# Editing a nanobody against a Bradyrhizobium DUF2934 protein

The starting nanobody covers a mostly helical surface of a DUF2934 domain-containing protein from Bradyrhizobium. Hydrophobic and charged side chains lie side by side here, and the target's glycine-rich tail runs along the edge. All structures and binding effects described below come from computation, and none has been measured in a laboratory.

Target sequence: MQSAFIDHLSGLRRLEHQLRLARRAAALITDQATAKRLEEFAGEISLRVCRLKLESLEHETRRRAYELWERAARPHGRDAEFWLRAEREVVDQAKLGSCGG

Starting nanobody: QVQLVESGGGLVQAGGSLRLSCAASGSLSRFNDVGWYRQAPGKQRELVAAIFTGGRLYYADSVKGRFTLSRDNAKNTVYLQMNSLKPEDTAVYYCNVFVGSEYWGQGTQVTVSS

The two are predicted to dock like this:
């Protein structure tokens, strides 16, 4: 898992850089068709960035879900409920709520 | 101010179908996630279906294959299609969403007669 986690972070930094470049280029290009294609490309990159950020939070979400579950006296059969609660906390703190939409 | 309006509950024969709706009113951003819970008399509330923030779907084993979640983002509405209903599905169903804060619907009664 450490290798896959490092790969996610490396890919995320690369995509964030590409996103900044695409947006800057779109703002400077005078040809409307080209600017529109760059904006569409930037939108696609933005969605990939969001997805990677959500994936990078999986470990934190799992840890938090486990903490909530333990505090509730380890109830049987409620794993998804604790995941939902944990995900809400972690995603809200990271300001990534719009990624799911 | 956000209000959730649940609808679609009612009385149905075993084997029948119902579609529950959960619609947001007011100044509401798109839902980050949604959970459908149910609570039968004398039982603990349980999560039966959910859409997590990344779009991943969850169904409890007791409803898997019979219930289907869907959403209409343009209407800020989530649907729970319930097929092949059983008397054991009788409960008050609640939608629960998170949009910066947690919100609950008032609940809608589903009664499945044998």
């Amino acid at each position: 898992m450490q290798s896959a986690f490092i790969d996610h972070l490396s890919g995320l930094r690369r995509l964030e850089h590409q996103l900044r470049l695409a947006r800057r280029a779109a703002a400077l290009i005078t040809d409307q068709a080209t600017a529109k294609r760059l904006e569409e490309f930037a939108g696609e990159i933005s969605l990939r960035v969001c997805r990677l950020k959500l994936e990078s939070l999986e470990h934190e979400t799992r840890r938090r879900a486990y903490e909530l579950w333990e505090r509730a006296a380890r109830p049987h059969g409620r794993d998804a409920e604790f995941w939902l609660r944990a995900e809400r906390e972690v995603v809200d703190q990271a300001k990534l709520g719009s990624c799911g939409g | 101010q956000v209000q959730l309006v649940e609808s679609g509950g009612g009385l149905v024969q075993a084997g029948g179908s119902l579609r529950l709706s959960c619609a947001a009113s007011g100044s509401l951003s798109r839902f980050n996630d949604v959970g459908w819970y149910r609570q039968a008399p004398g039982k603990q509330r349980e999560l039966v279906a959910a859409i997590f923030t990344g779009g991943r779907l969850y169904y409890a084993d007791s409803v898997k294959g019979r219930f289907t979640l869907s959403r209409d983002n343009a209407k800020n509405t989530v649907y729970l299609q319930m097929n092949s209903l059983k008397p054991e599905d009788t409960a008050v169903y609640y939608c629960n969403v998170f949009v910066g804060s947690e919100y609950w619907g008032q609940g809608t009664q589903v009664t499945v007669s044998s």

Numbering runs sequentially along each chain and follows no antibody scheme. At the start, binder F52 rests on target W83 and L84, while binder D33, N96, F98 and E102 gather around target R88. Each design is made from the incumbent, the best design so far, and compared with it.

## F52L + V99L

If F52L + V99L is made, the binder is predicted to bind the target less well. In the incumbent, F52 of CDR2 lies against target W83 and L84, while V99 of CDR3 has no lasting contact. The edited binder cannot be placed reliably. Losing the aromatic face is a plausible cause, though the two edits are not separated. The starting design remains the incumbent.

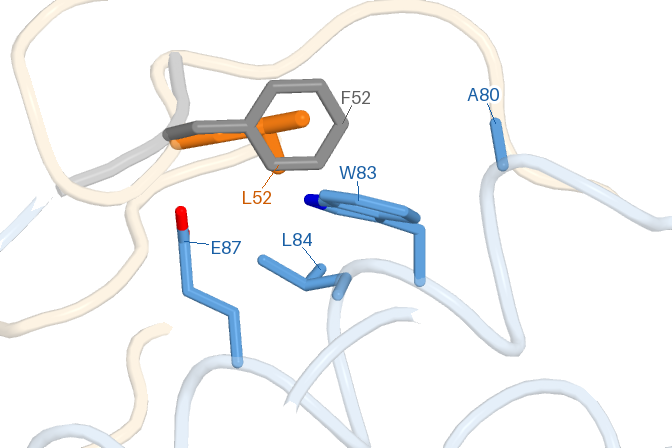
F52L, overlaid on the incumbent's pose near target W83 and L84, with the old side chain gray, the new one orange and target residues blue. Each close-up shows one of several predicted models, with close polar atoms joined by dashes; the discussion ignores those that don't recur across predictions.

## R30Q + D33W

With R30Q + D33W, the binder's modelled hold on the target loosens sharply. Both positions are in CDR1, where R30 touches target G101 and D33 sits against target L84 and forms a salt bridge with R88. Tryptophan removes that charge and may be too bulky for the space, but no dependable arrangement emerges to show it. Neither edit is kept.

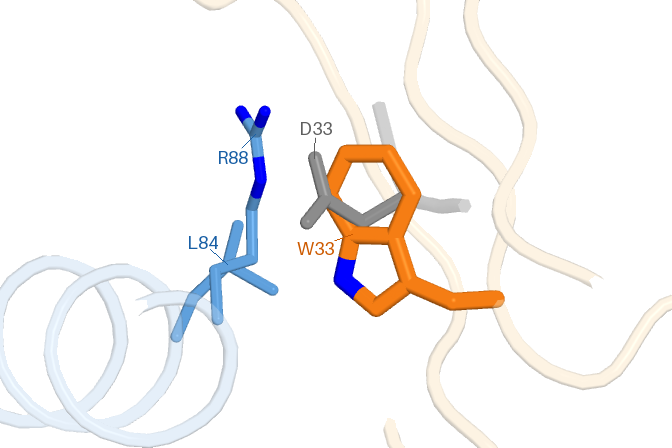
D33W beside target L84 and R88.

## R30S + R56P

When it comes to R30S + R56P, predicted binding gets worse. Binder R30 contacts target G101, and R56 in CDR2 only grazes target W83. The new contacts are uncertain, and such light original ones explain little. Proline restricts the backbone and could distort CDR2. The incumbent stays.

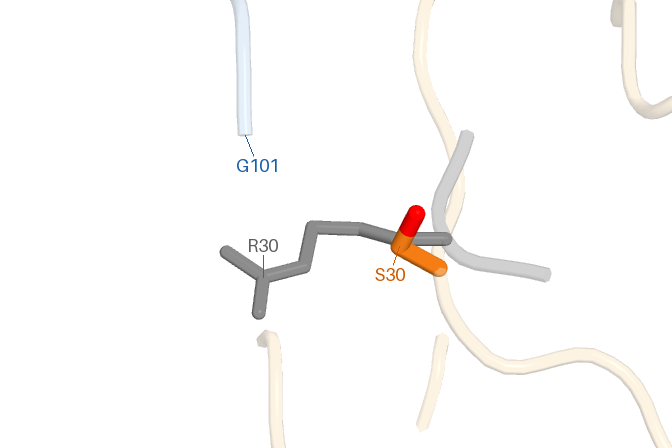
R30S near target G101, with the variant laid onto the incumbent's pose.

## R30Q + T53S

The takeaway for R30Q + T53S is that computed binding holds about steady. Binder Q30 brushes target S98 and G100, where arginine lay on G101. In CDR2, S53 gives up threonine's packing against target L54 and V91, but keeps the backbone hydrogen bond to target E87 and makes a further hydrogen bond to it. Neither the arginine nor the threonine methyl group appears essential. The incumbent is retained.

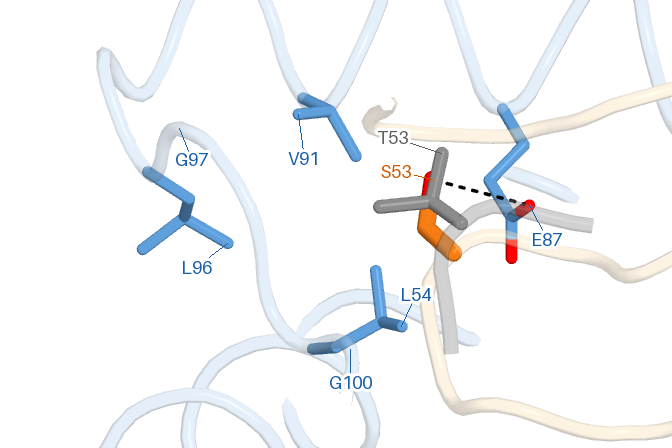
T53S among target L54, E87 and V91.

## D33S + G54D

Our model suggests that D33S + G54D enhances recognition of the target. Binder S33 hydrogen-bonds to target R88, replacing aspartate's salt bridge and packing. In CDR2, G54 skims target L54 and G100, whereas D54 makes no consistent contact. Elsewhere, binder framework residue L47 gains contact with target L84, and binder N32 stops packing against target G97.

A small neutral partner may suit target R88, which already receives a countercharge from binder E102, but the gain belongs to the pair. Both edits enter the new incumbent.

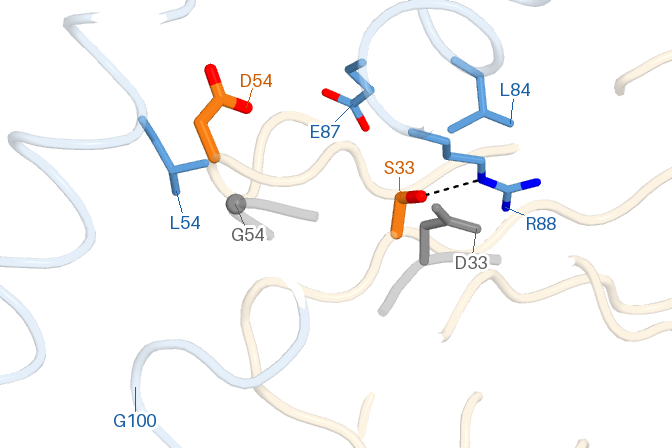
D33S + G54D with target L54, L84, E87, R88 and G100.

## F52L + T53A

Making F52L + T53A is expected to weaken binding. Binder F52 spans target W83, L84 and E87, while leucine reaches only W83. Binder A53 still meets target L54 and E87 and keeps the backbone hydrogen bond, but loses threonine's other bond to E87 and its contact with V91. Either reduction could account for the result, and the pair is dropped.

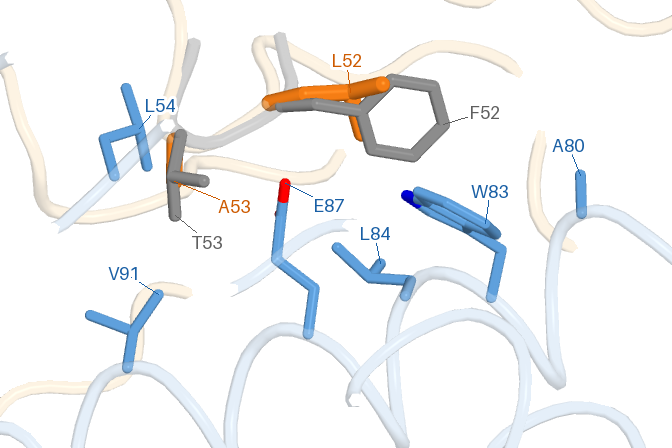
F52L + T53A facing target L54, W83, L84, E87 and V91.

## F52L + R56K

With F52L + R56K, the predicted grip on the target becomes much looser. This time binder L52 retains only target L84, again covering less of the helix than phenylalanine does. Neither arginine nor lysine at binder position 56 steadily touches the target, so the contacts do not explain why the drop is so large. The incumbent stands.

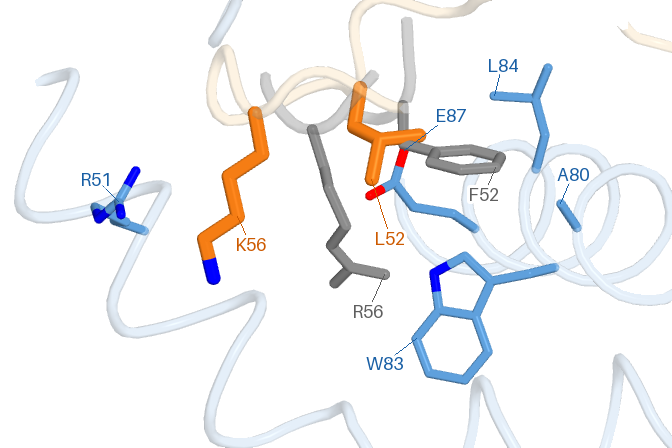
F52L + R56K with target R51, W83, L84 and E87.

## F52Q + F98P

For F52Q + F98P, modelled binding gets far worse. The edits remove the binder ring that covers target W83, L84 and E87, along with the CDR3 ring that lies on target R88 and D92. No trustworthy placement results. Polar glutamine is probably a poor substitute on the hydrophobic patch, and proline may also bend CDR3. Both edits are discarded.

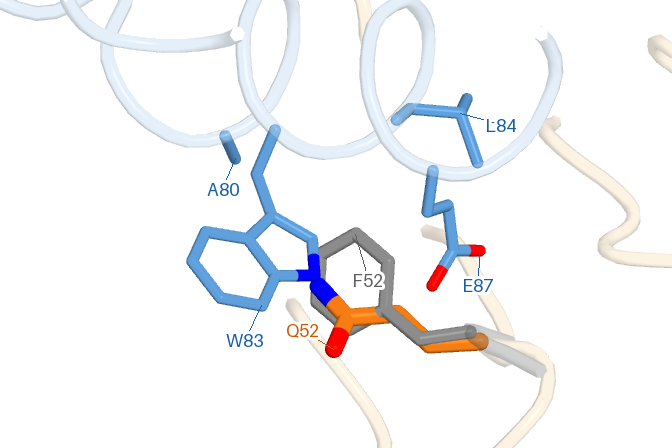
F52Q superposed on the incumbent's pose, beside target A80, W83, L84 and E87.

## F98Y + G100R

The prediction for F98Y + G100R is that binding deteriorates. The edited CDR3 positions keep their partners: Y98 lies on target R88 and D92, and R100 grazes D92 as glycine did. The losses appear elsewhere, as binder L47 leaves target L84 and binder T53 stops packing against target E87. Added bulk in CDR3 may subtly alter how the binder sits. Neither edit carries forward.

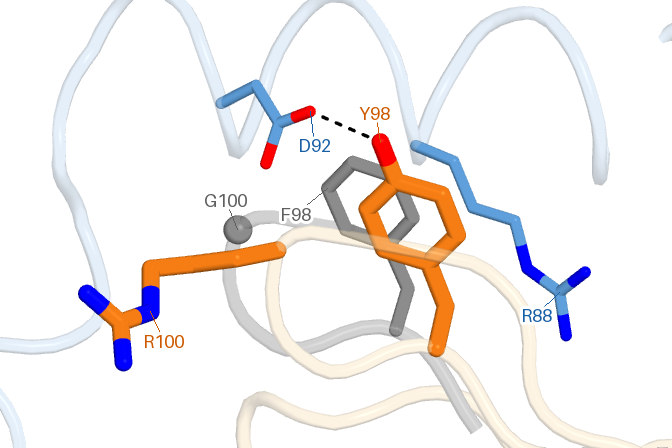
F98Y + G100R next to target R88 and D92.

## D54L + Y58R

The model indicates that D54L + Y58R improves recognition of the target. Where binder D54 had no stable partner, leucine nestles against target R51, L54 and E55. Binder R58, also in CDR2, keeps tyrosine's contact with target A80 and adds W83. The pose shifts, bringing binder S29 onto target G100, binder A50 onto target L84, and binder R56 into a salt bridge with target E58.

Leucine plausibly suits a patch formed by another leucine and the carbon stems of charged residues, although its share of the gain is not isolated. This design becomes the incumbent.

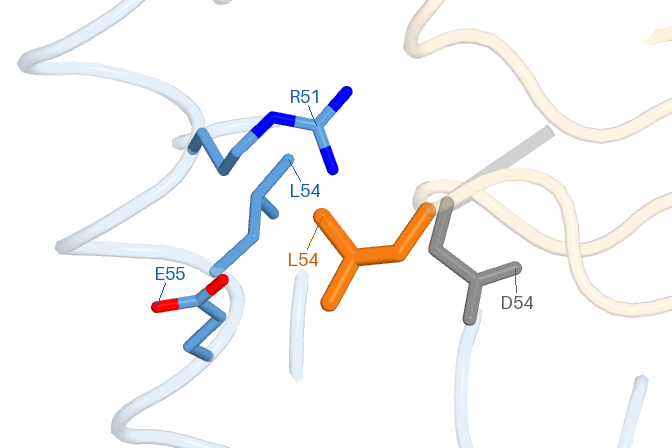
D54L with target R51, L54 and E55.

## R58I + N96W

If R58I + N96W is introduced, the binder is predicted to bind much more weakly. Binder R58 lies along target A80 and W83, and N96 in CDR3 hydrogen-bonds to target R88. The variant has no well-defined position on the target. Tryptophan cannot accept a hydrogen bond as asparagine does and may crowd R88, while isoleucine lacks arginine's reach. The incumbent is unchanged.

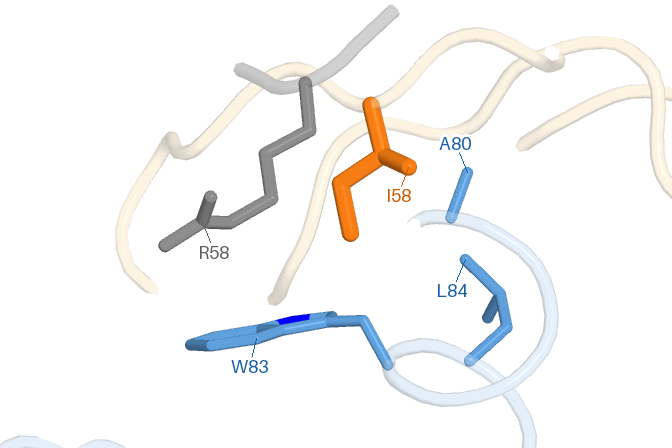
R58I near target A80, W83 and L84.

## G35F + F52Y

With G35F + F52Y, the computed hold loosens greatly. Binder G35 in CDR1 just reaches target L84 and R88, near the patch that binder F52 covers. The new contacts cannot be assigned with confidence. A phenyl ring in place of glycine could obstruct the approach of the helix, but this pair does not separate that effect from the added hydroxyl at position 52. The design is set aside.

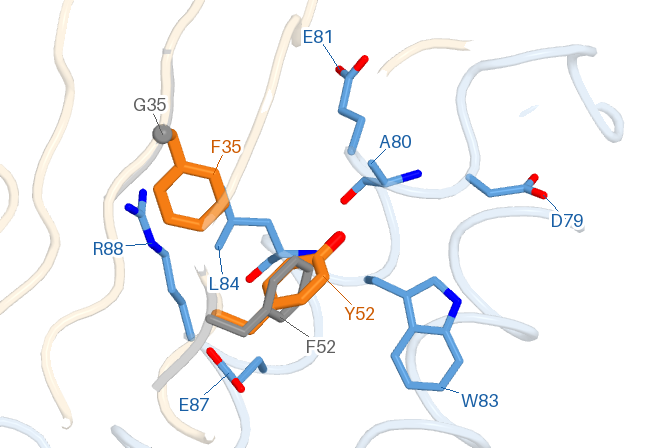
G35F + F52Y laid onto the incumbent's pose, around target A80, W83, L84 and R88.

## T53V + L54I

When it comes to T53V + L54I, expected binding gets far worse. Binder V53 adds contact with target V91 and keeps the backbone bond to E87, but has no hydroxyl for the other hydrogen bond. Binder I54 touches only target L54, giving up R51 and E55, perhaps because it branches closer to the backbone.

In CDR1, R30 comes near the like charge of target R51, and S29 loses its bond to the backbone of target C99, although F31 gains packing on that residue. Neither edit is adopted.

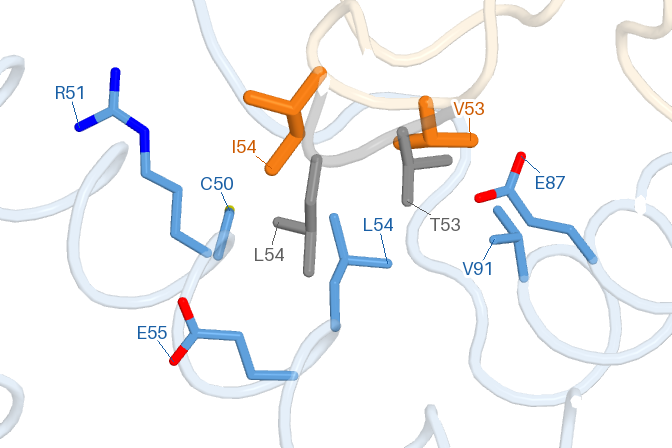
T53V + L54I among target R51, L54, E55, E87 and V91.

## S29N + S33D

The takeaway for S29N + S33D is a steep decline in predicted binding. Binder N29 keeps the bond to the backbone of target C99 but trades target G100 for target L47. Binder D33 replaces serine's hydrogen bonds to target R88 with a salt bridge and packing on L84 and R88, and it also sits close to negatively charged target E87. That repulsion may offset the bridge.

Binder F31 gains target V91, L96 and C99, but binder N32, A50 and F52 lose their links to target G97, L84 and E87, respectively. The incumbent stays.

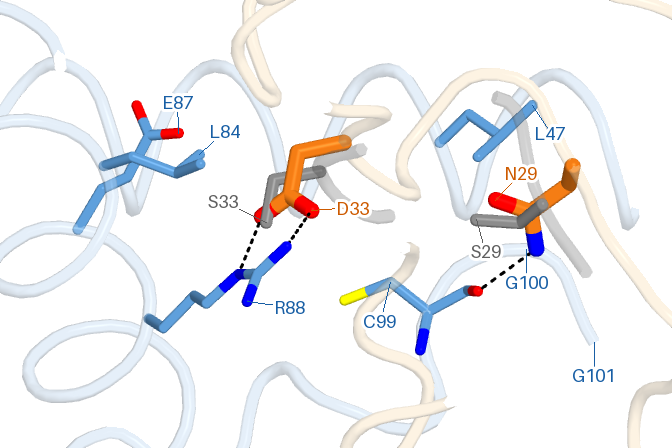
S29N + S33D with target L47, L84, E87, R88 and C99.

## F52I + R56W

Our model suggests that F52I + R56W severely hinders recognition. Binder I52 only skims target L84 and E87 and no longer meets W83. Binder W56 brushes target E58, where arginine formed a salt bridge. Binder S29 also leaves target G100, and binder S33 loses its backbone bond to target R88. The lost ring and the lost charge may both matter, and the edits are dropped.

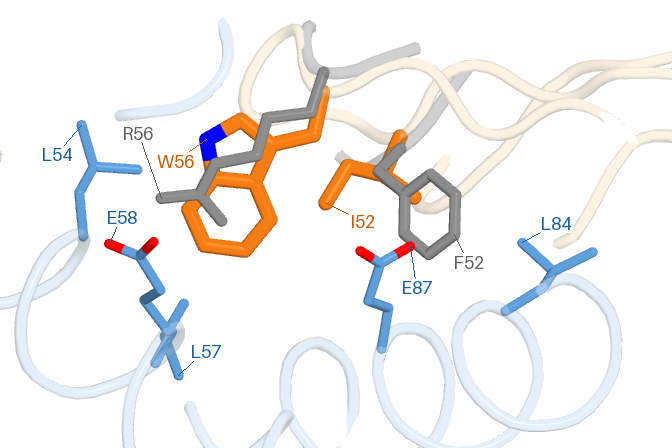
F52I + R56W near target E58, L84 and E87, with the old binder laid onto the new pose.

## F52Y + T53A

If F52Y + T53A is made, the binder is predicted to bind the target better. Binder Y52 keeps a ring on target W83 and L84 and adds a hydrogen bond to the backbone of A80. Binder A53 retains contact with target L54 and the backbone bond to E87, while threonine's other hydrogen bond disappears. Neither residue now packs against E87. Binder A50 also leaves target L84, and the bridge from binder R56 to target E58 opens.

Each edit has appeared in a less favored pair, F52Y with G35F and T53A with F52L, which casts suspicion on those partners. The tyrosine hydroxyl is a plausible source of the gain, though it is not tested alone. Both edits join the incumbent.

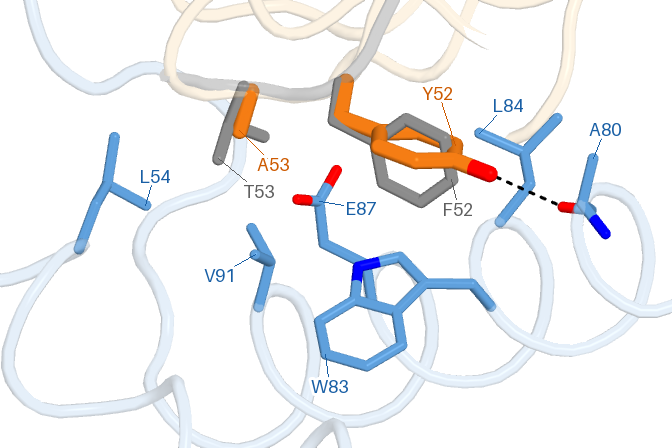
F52Y + T53A facing target L54, A80, W83, L84 and E87.

## S29G + S33T

With S29G + S33T, the modelled hold slackens markedly. Binder G29 loses serine's contacts with target C99 and G100 in the tail. Binder T33 touches target L84 and hydrogen-bonds to E87 instead of R88, and binder L47 comes off target L84. Even an extra methyl group may redirect position 33, though releasing the tail could matter as much. The incumbent is retained.

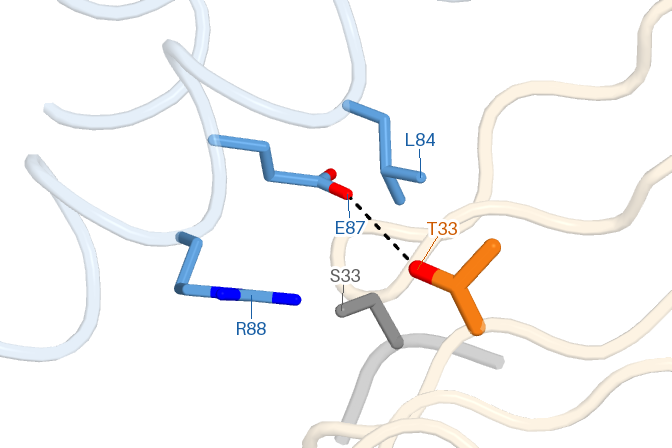
S33T beside target L84, E87 and R88.

## N32H + Y52I

For N32H + Y52I, computed binding gets much worse. In CDR1, H32 only grazes target G97, whose backbone formed a hydrogen bond with asparagine. Binder I52 keeps target W83 but loses L84 and the bond to A80. Binder S29 also loses its bond to target C99, and binder F31 leaves target L47 and C50. New links from binder R56 to target E58 and from binder D61 to target G77 apparently do not compensate. Neither edit is kept.

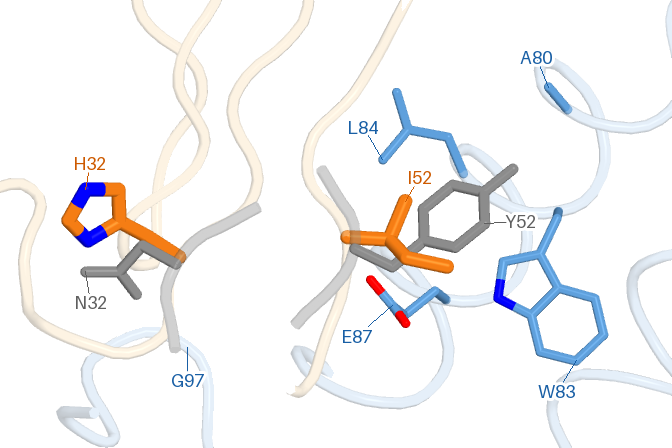
N32H + Y52I with target A80, W83, L84 and G97.

## L54H + V99T

The model suggests that L54H + V99T strongly impairs recognition. The binder adopts a different pose, in which H54 hydrogen-bonds to target R23 and E39 and lies against A42 and G43, away from leucine's patch on target R51, L54 and E55. Binder T99 loses valine's faint contact with target G97 and S98. A polar ring may fit the original patch poorly, though the move cannot be pinned on either edit. The incumbent stands.

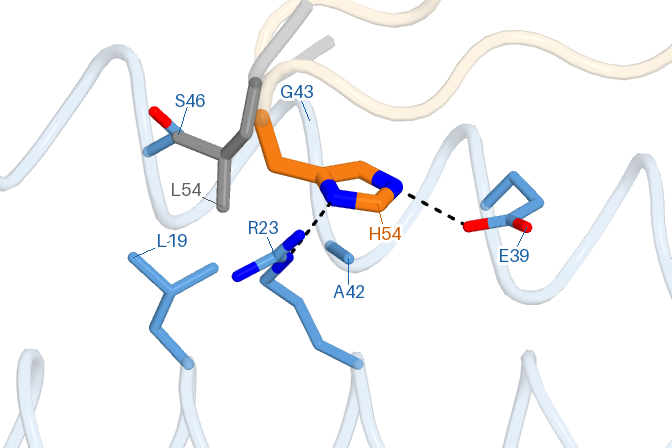
L54H near target R23, E39, A42 and G43, with the old binder laid onto the new pose.

## D33S + F52Y + T53A + G54L + Y58R

The best design overall carries these edits, with position 54 reaching leucine by way of aspartate. It is predicted to bind far better than the start, and its interface is modelled with confidence.

Final nanobody: QVQLVESGGGLVQAGGSLRLSCAASGSLSRFNSVGWYRQAPGKQRELVAAIYALGRLRYADSVKGRFTLSRDNAKNTVYLQMNSLKPEDTAVYYCNVFVGSEYWGQGTQVTVSS

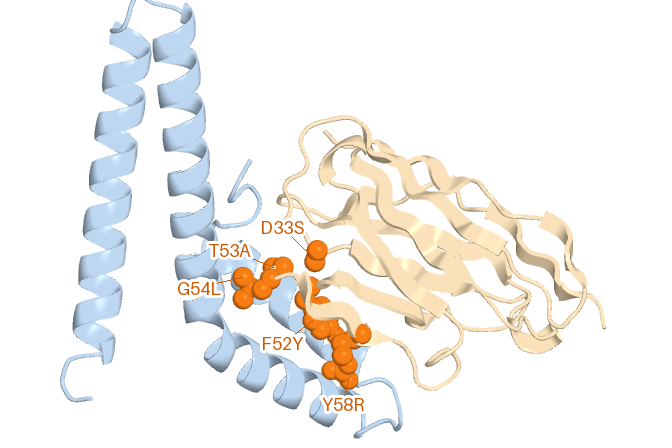
The whole final complex, with the target pale blue, the binder pale orange and side chains that differ from the start as orange spheres.

## What this target wants

Because the edits come in pairs, preferences at single positions are inferences. In CDR2, the predictions favor an aromatic ring at position 52 over target W83 and L84, with tyrosine also reaching the backbone of A80. They favor leucine at 54 against target R51, L54 and E55. Between these, position 53 can be alanine, serine or threonine, each keeping the backbone bond to target E87.

Around target R88, the favored binder offers a small neutral S33, a hydrogen bond from N96, the ring of F98 and the negative charge of E102. Binder S29 and N32 hold the backbone of the target's tail, binder F31 covers target L47, C50, R51 and L54, and framework L47 rests on target A80, E81 and L84.

The predictions disfavor designs with a nonaromatic residue at binder position 52, isoleucine or histidine at 54, or bulky rings at 33, 35 or 96. They also disfavor designs that exchange S33 for aspartate or threonine, or that give up hydrogen bonds to the tail. An added salt bridge is no guarantee of improvement, and the better designs combine hydrophobic packing from CDR2 with small, well-placed polar side chains in CDR1.